# Nanobody variants against the transamidase GatB domain protein

Transamidase GatB domain protein (target): MTIKERLNNDIKEAMRAKEKELLTTLRLITAAVKQVEVDERIEVDDERMLVILDKMSKQRKESIAQYEKANRDDLVAQEQFELDVLKNYLPEPLSAVEIEKMINTAITETGATKMADMGKVMALLKPNLQGRADMAQVSALIKAKLN

Starting nanobody (binder): EVQLVESGGGLVQAGGSLRLFCAASGFNFKFYAMAWLRQAPGKRREWVADISSFGSTKYADSVKDRFTISRDNAKNTVSLQMNSLKPEDTAIYFCARLPANYIRYGNIIPEDNTYWGQGTQVTVSS

The predicted pose of the binder on its target:
């Protein structure tokens, strides 16, 4: 079952159970998916879905940090609920040890020795890391290993 | 039509163990934080433990290291493993679904949009 199919089933269930807050959040996800499909003229598959969900999750984390600074606990709680819903569609996060092992393997398999090789390393890693790791942190770790 | 049905309560001697279960229906269980509350005779209902939709747990200080909350999203159940029970743990235990955007202040859970069941009695004899 694809992530899109799971999302649609969860929407139907939320409608039947009249779960307003959950339904609103699930519909934010479908709206984001539809926007990507229109803008890029594609049909979103699971790989692209993980990119969308990861971006939405990062936006919620940033909002939480801002609302915490403003002492708006009510808005933090709302954003945290949305973040938790998004996480339901993401795979389990990888540990730091697993991420480092995958980085080392990718560097070896690509033969990467310098920063010009970064794109090749990232391209090999992205399908297996998307939605399971912070790709900015992964990029920083690769940079450290390549000089 | 949120329904929460607690079970597994009973009489147990101090130092013993019990496992409570909560069967949930009428809502999309996997998206909600769940909690165990308890109410001793003549006292206010108090928070015992909660678990987020993805498994993150928190415990009241009085039960930390003795109680374990867990959930099974495939079976729509929440459980509470209670070890090293004390007479002070005697109470009616309630399973609760927390609001979508709840804020917990200390050991108080807001009553608005919190649902709980009928409870199950736990009695710990000395």
């Amino acid at each position: 079952m694809t992530i899109k199919e799971r999302l649609n089933n969860d929407i139907k269930e939320a409608m039947r159970a009249k779960e307003k807050e959950l339904l609103t959040t699930l519909r934010l996800i479908t709206a984001a998916v539809k926007q990507v499909e229109v803008d890029e003229r594609i049909e979103v598959d699971d790989e692209r879905m993980l990119v969308i969900l990861d971006k939405m999750s990062k936006q919620r984390k940033e909002s939480i940090a801002q609302y915490e600074k403003a002492n708006r606990d009510d808005l933090v709680a709302q954003e945290q609920f949305e973040l938790d819903v998004l996480k339901n569609y993401l795979p389990e996060p990888l540990s730091a040890v697993e991420i480092e092992k995958m980085i080392n393997t990718a560097i070896t398999e690509t033969g990467a020795t310098k920063m010009a090789d970064m794109g090749k390393v990232m391209a090999l890693l992205k399908p297996n890391l998307q939605g399971r790791a912070d790709m900015a942190q992964v990029s920083a770790l690769i940079k450290a290993k390549l000089n | 039509e949120v329904q929460l049905v607690e079970s597994g309560g009973g009489l147990v001697q101090a130092g013993g163990s019990l496992r409570l279960f909560c069967a949930a229906s009428g809502f999309n269980f996997k998206f909600y934080a769940m909690a165990w509350l308890r109410q001793a005779p003549g006292k206010r209902r108090e928070w015992v433990a909660d678990i987020s939709s993805f498994g993150s747990t928190k415990y009241a200080d009085s039960v930390k290291d003795r109680f374990t909350i867990s959930r099974d999203n495939a079976k729509n159940t929440v459980s509470l493993q209670m070890n090293s029970l004390k007479p002070e743990d005697t109470a009616i235990y309630f399973c609760a679904r927390l609001p979508a955007n709840y804020i917990r202040y200390g050991n108080i859970i807001p009553e608005d949009n919190t649902y709980w069941g009928q409870g199950t009695q736990v009695t710990v004899s000395s």

Every structure and binding outcome described here is a computational prediction, not a measurement.

## CDR1 and CDR2 at the target surface

Variant 1 carries N28D in binder CDR1 (residues are numbered sequentially along each chain). Predicted affinity is diminished versus the starting design, which remains the template, the best design so far. N28 lies against target E13 and L22 and makes a backbone hydrogen bond to target E19, whereas the variant has no reliable pose. Aspartate is plausibly repelled by the two glutamates.

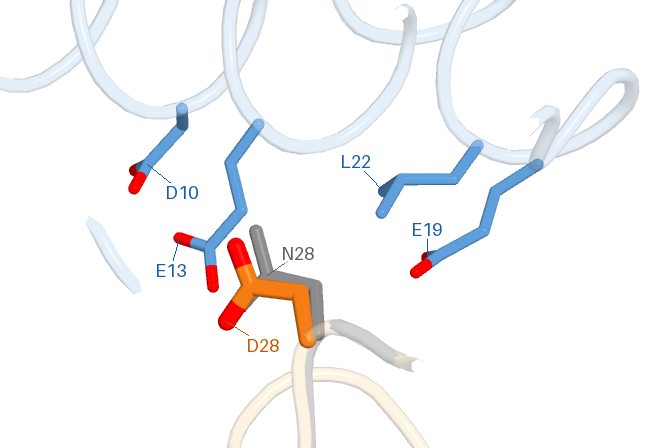
N28D overlaid on the template's pose, with the old side chain gray, the new one orange, and target D10, E13, E19 and L22 blue. Each close-up shows one of several predicted models, with close polar atoms joined by dashes; the text counts only contacts that most of the models share.

Variant 2 combines K30S and F31W, which weaken the modelled interaction relative to the template. K30 forms a salt bridge with target D10, and F31 nestles among target D10, L22, V85, N88 and Y89. The variant cannot be placed confidently; the lost charge, the larger ring or both may be responsible.

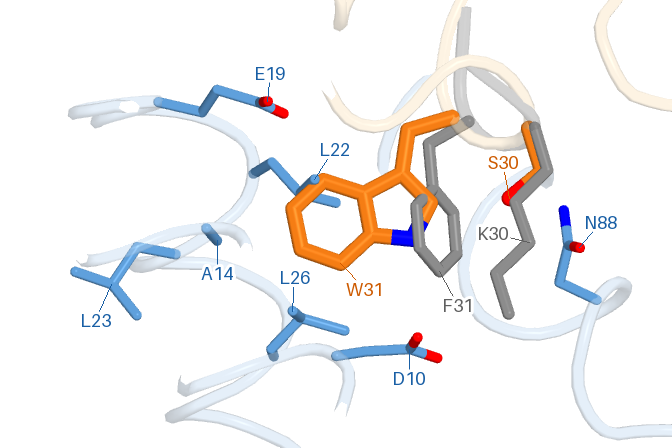
K30S and F31W overlaid on the template's pose, near target D10, L22 and N88.

For variant 3, N28S with F54V, binding is expected to be far stronger than the template's. S28 gives up packing against target E13 and L22 but keeps the backbone hydrogen bond to E19 and adds another hydrogen bond to that residue. In CDR2, V54 meets target D84 and K87 as phenylalanine did. A small hydroxyl group suits a carboxylate partner, although neither mutation can be credited separately. This variant becomes the template.

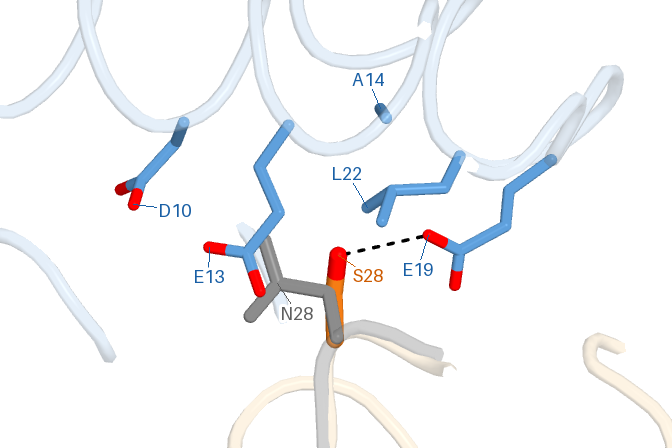
N28S with target E13, E19 and L22.

Variant 4 introduces S28T, S56R and A100P, and predicted affinity improves over the template. T28 keeps the bonds to target E19 and also touches E13. Where S56 had no steady contact, R56 rests on target Q80 and forms a salt bridge with D84, despite nearby K87. In CDR3, P100 retains alanine's contacts with target E21 and F81. Added reach or a stiffer loop may help, and all three mutations enter the template.

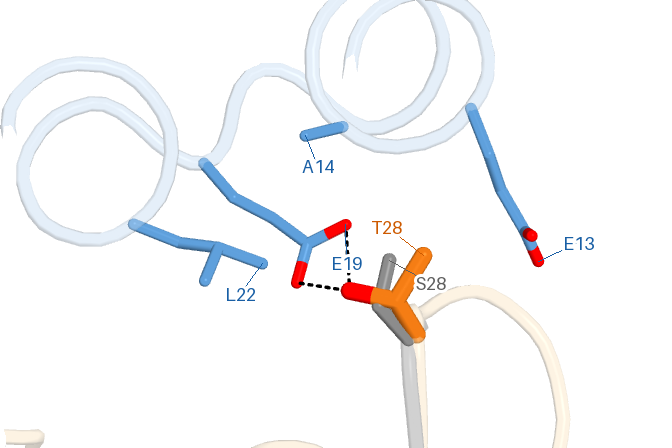
S28T with target E13, A14, E19 and L22.

In variant 5, G26D and R56F make the computed interaction weaker than the template's. Binder position 26 only grazes target A17 either way. F56 loses arginine's contacts with target Q80 and D84, and binder I103 loses target D74. An aromatic ring may be poorly suited to this polar patch, but its effect is not isolated.

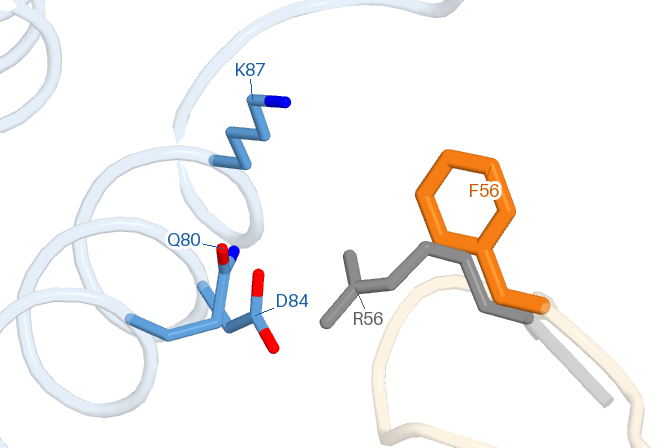
R56F with target Q80, D84 and K87.

For variant 6, with F31Y, Y32M and R56S, we expect far weaker binding than the template's. No dependable pose emerges. The mutations add a hydroxyl to a ring in largely nonpolar surroundings, remove the tyrosine that hydrogen-bonds to target E19, and remove the arginine paired with target D84. Any of these could contribute.

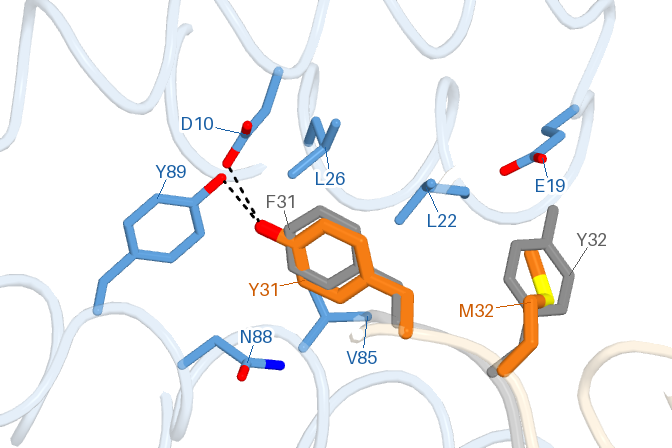
F31Y and Y32M with target E19, L22, V85 and Y89.

## Contacts around target E19 and D84

Variant 7 carries F27R, T28I and S53H, and predicted affinity falls far below the template's. Previously marginal positions gain contacts: R27 forms a salt bridge with target D10, and H53 hydrogen-bonds to the backbone of target D84. I28, however, replaces the hydrogen bonds to target E19 with packing on E13, E19 and L22. A nonpolar group beside these acids may be costly, but the contacts alone do not explain so large a drop.

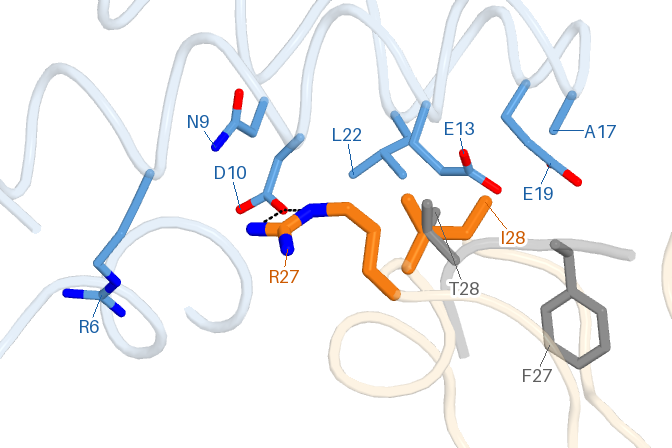
F27R and T28I with target D10, E13, E19 and L22.

In variant 8, F31M, R56M and P100Y make the modelled interaction much weaker relative to the template. The binder's placement is uncertain. Possible causes are loss of the flat ring against target L22, V85 and Y89, loss of charge near target D84, and added bulk beside target E21 and F81.

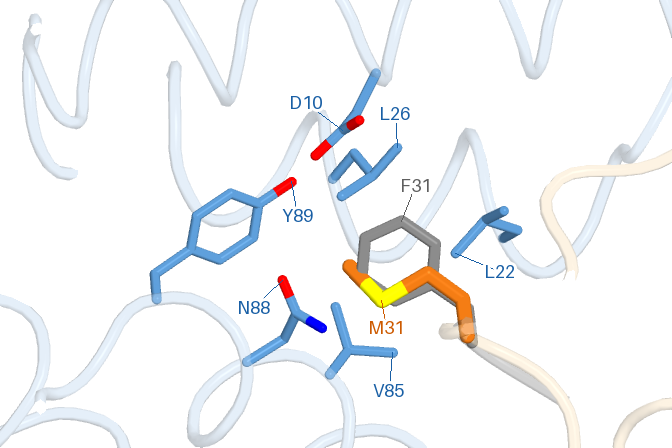
F31M overlaid on the template's pose, near target L22, L26, V85 and Y89.

For variant 9, with T28R, S53F and R56I, expected binding is far weaker than the template's. The binder adopts a different pose: position 28 leaves target E19 to pair with D84, F53 lies on target L22, N88 and Y89, and I56 moves to target N9 and E13. This suggests that the new side chains, taken together, fit the original arrangement poorly.

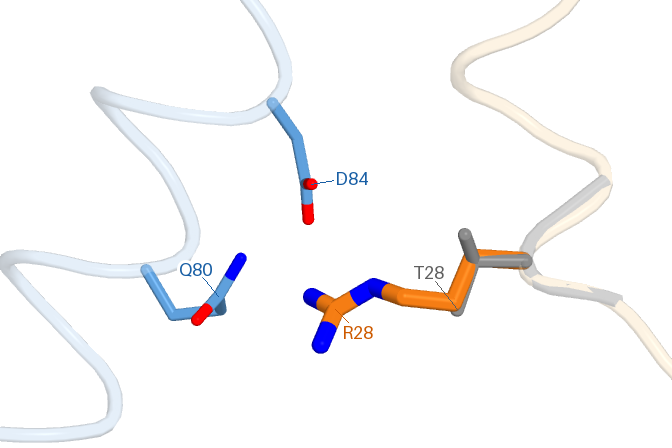
T28R near target Q80 and D84, with the template overlaid on the variant's pose.

Variant 10 combines V54H, R97N and I103F, and computed affinity is greatly diminished versus the template. H54 keeps valine's contacts, reaches target N88 and hydrogen-bonds to the backbone of target D84. N97 loses a marginal contact with target E19, and F103 keeps target D74 but loses D73. Bulkier rings or less positive charge near an acidic surface might matter, though these modest contact changes leave the cause unclear.

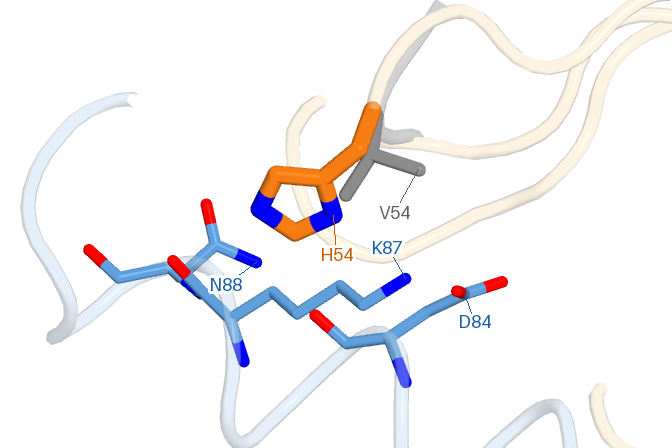
V54H with target D84, K87 and N88.

In variant 11, F31Q, Y32H and S52V sharply weaken the predicted interaction relative to the template. No trustworthy pose is obtained. S52 only brushes target D84, whereas F31 sits on the target's nonpolar patch and Y32 bonds to target E19. The CDR1 mutations therefore seem the likelier causes, though neither is isolated.

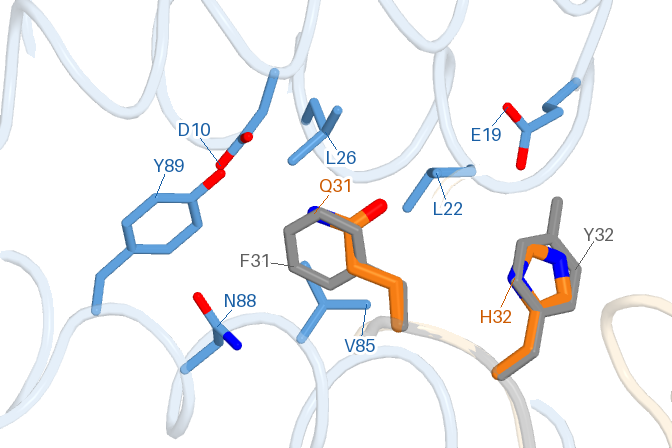
F31Q and Y32H overlaid on the template's pose, near target E19, L22, V85 and Y89.

For variant 12, G26Y with F27D, binding is expected to be on par with that of the template, which is kept. Both positions are peripheral beforehand; Y26 makes no steady contact, and D27 approaches the like-charged target E13. Binder T28 loses its hydrogen bonds to target E19, while binder R97 gains a salt bridge to it, perhaps in compensation.

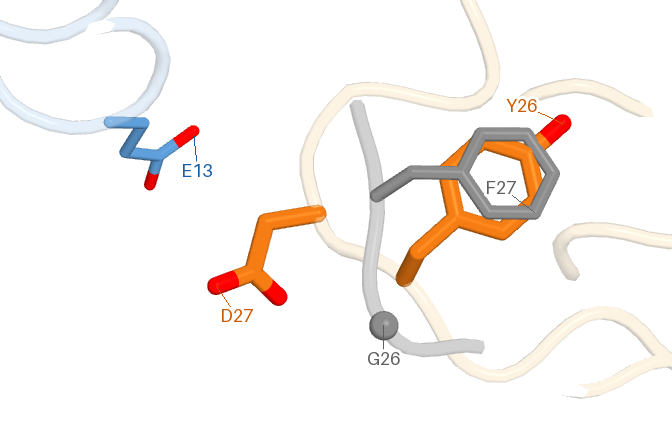
G26Y and F27D with target E13, the template overlaid on the variant's pose.

Variant 13 carries only the reversion T28S, and predicted affinity improves over the template. Serine keeps the hydrogen bonds to target E19 and drops the contact with E13, suggesting that threonine's methyl group is a burden. The predicted gain in variant 4 thus probably came from S56R, A100P or both. This variant becomes the template.

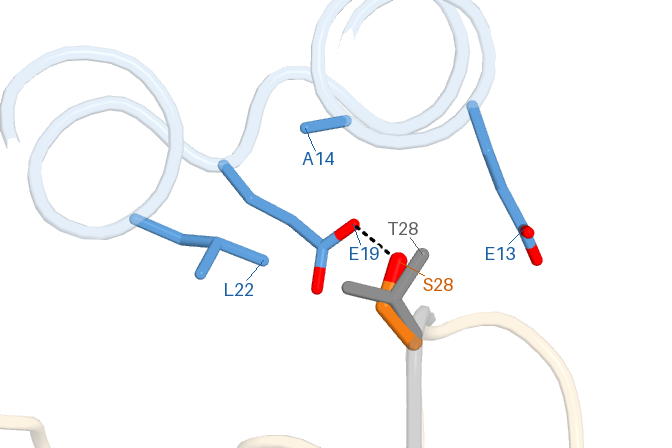
T28S with target E13, A14, E19 and L22.

## CDR2 and CDR3 along the target helix

In variant 14, Y32R, V54I and R56Y make the modelled interaction weaker than the template's. R32 trades tyrosine's hydrogen bond and packing at target E19 for a salt bridge, and I54 retains target D84 and K87. Y56 loses target Q80 and D84 and only skims K87. The new ion pair apparently does not offset the combined changes.

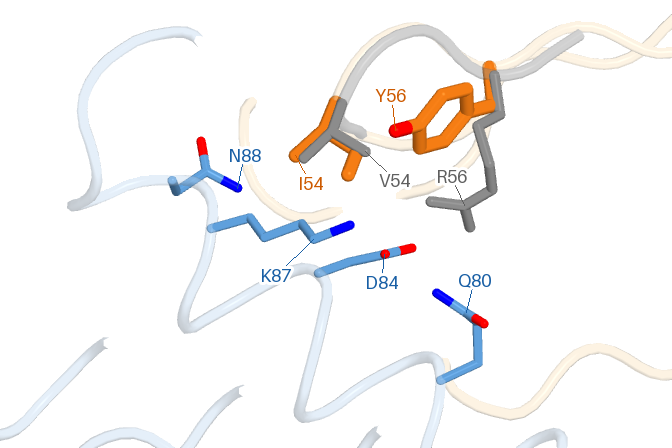
V54I and R56Y with target Q80, D84, K87 and N88.

For variant 15, R56K, we expect binding comparable to the template's. Lysine stays near target K87 but lacks arginine's contact with Q80 and salt bridge with D84, so that bridge appears dispensable. The template keeps R56.

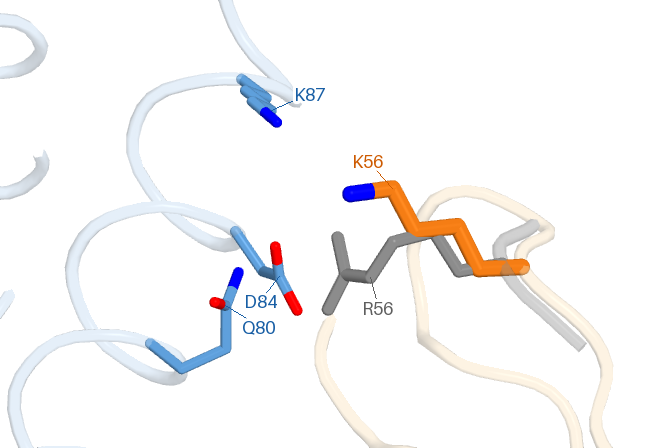
R56K with target Q80, D84 and K87.

Variant 16 carries N101H, and computed affinity is essentially retained. N101 touches target A77 and Q78 and hydrogen-bonds to Q78; histidine instead lies against target E21, Q78 and F81. Ring packing may balance the lost bond. The template is unchanged.

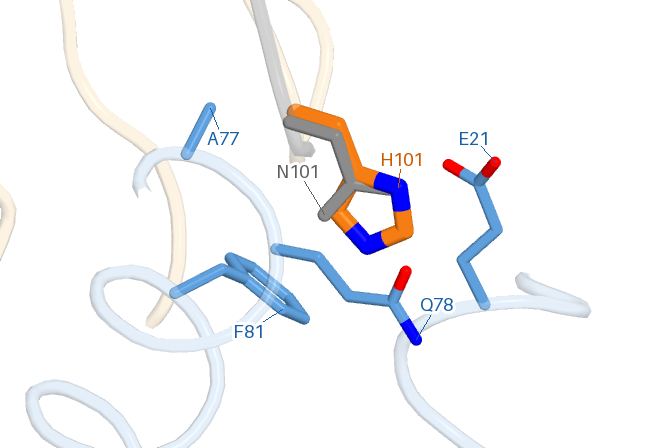
N101H with target E21, A77, Q78 and F81.

In variant 17, P100D weakens the predicted interaction relative to the template. Aspartate still contacts target E21 and F81 but places a negative charge beside E21, and binder N101 loses target A77. Repulsion is a likely cause, possibly together with the loss of proline's rigidity.

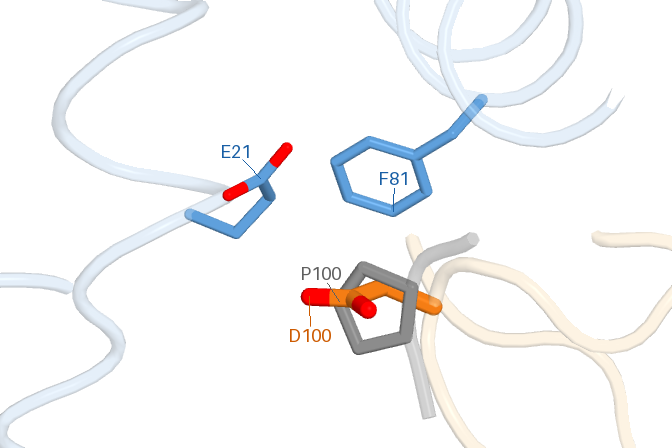
P100D with target E21 and F81.

For variant 18, R56K with I109L, expected binding is about level with the template's. Unlike arginine, K56 holds no steady target contact here, and neither residue at binder position 109 has one. The salt bridge with target D84 again seems optional, and neither mutation is carried forward.

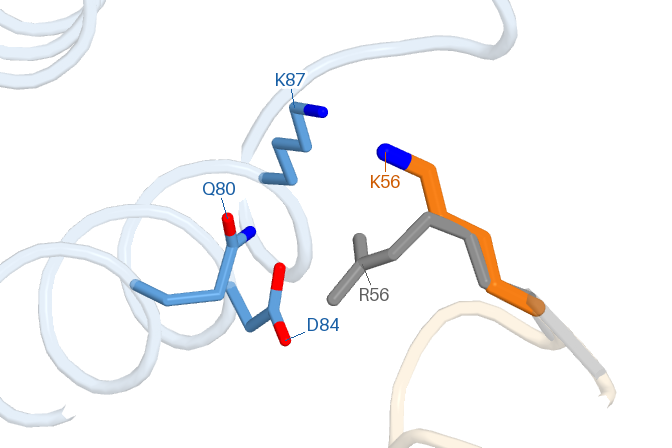
R56K in variant 18, with target Q80, D84 and K87.

## The interface as a whole

The best design is variant 13, which carries N28S, F54V, S56R and A100P and is predicted to bind far more strongly than the starting nanobody, with a confidently modelled interface.

Its sequence: EVQLVESGGGLVQAGGSLRLFCAASGFSFKFYAMAWLRQAPGKRREWVADISSVGRTKYADSVKDRFTISRDNAKNTVSLQMNSLKPEDTAIYFCARLPPNYIRYGNIIPEDNTYWGQGTQVTVSS

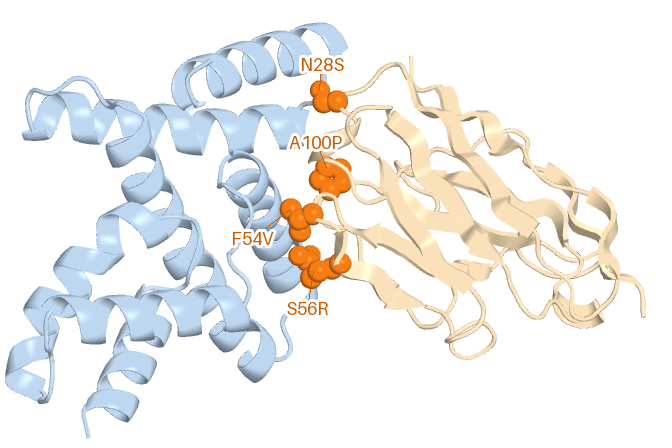
The whole complex, with the target pale blue, the binder pale orange, and side chains that differ from the start as orange spheres.

The predictions favor a binder that covers the target's nonpolar patch and offers hydrogen bond donors or positive charges to the surrounding acids. In CDR1, they favor a small serine at 28, bonded to target E19. They also support keeping K30 for target D10, Y32 for target E19, and F31 against target L22, V85 and Y89. Every variant that replaces F31 lacks a reliable pose, although each carries other mutations.

In CDR2, the favored design has a compact valine at 54 and a positive residue at 56, where arginine and lysine perform similarly. In CDR3, it has proline at 100 against target E21 and F81, and isoleucine at 103 against target D73 and D74; position 101 accepts asparagine or histidine.

The predictions most directly disfavor aspartate at binder positions 28 and 100, both beside target glutamates. Combined mutations also argue against large side chains at 28 and uncharged ones at 56, and show that extra contacts do not by themselves improve predicted binding.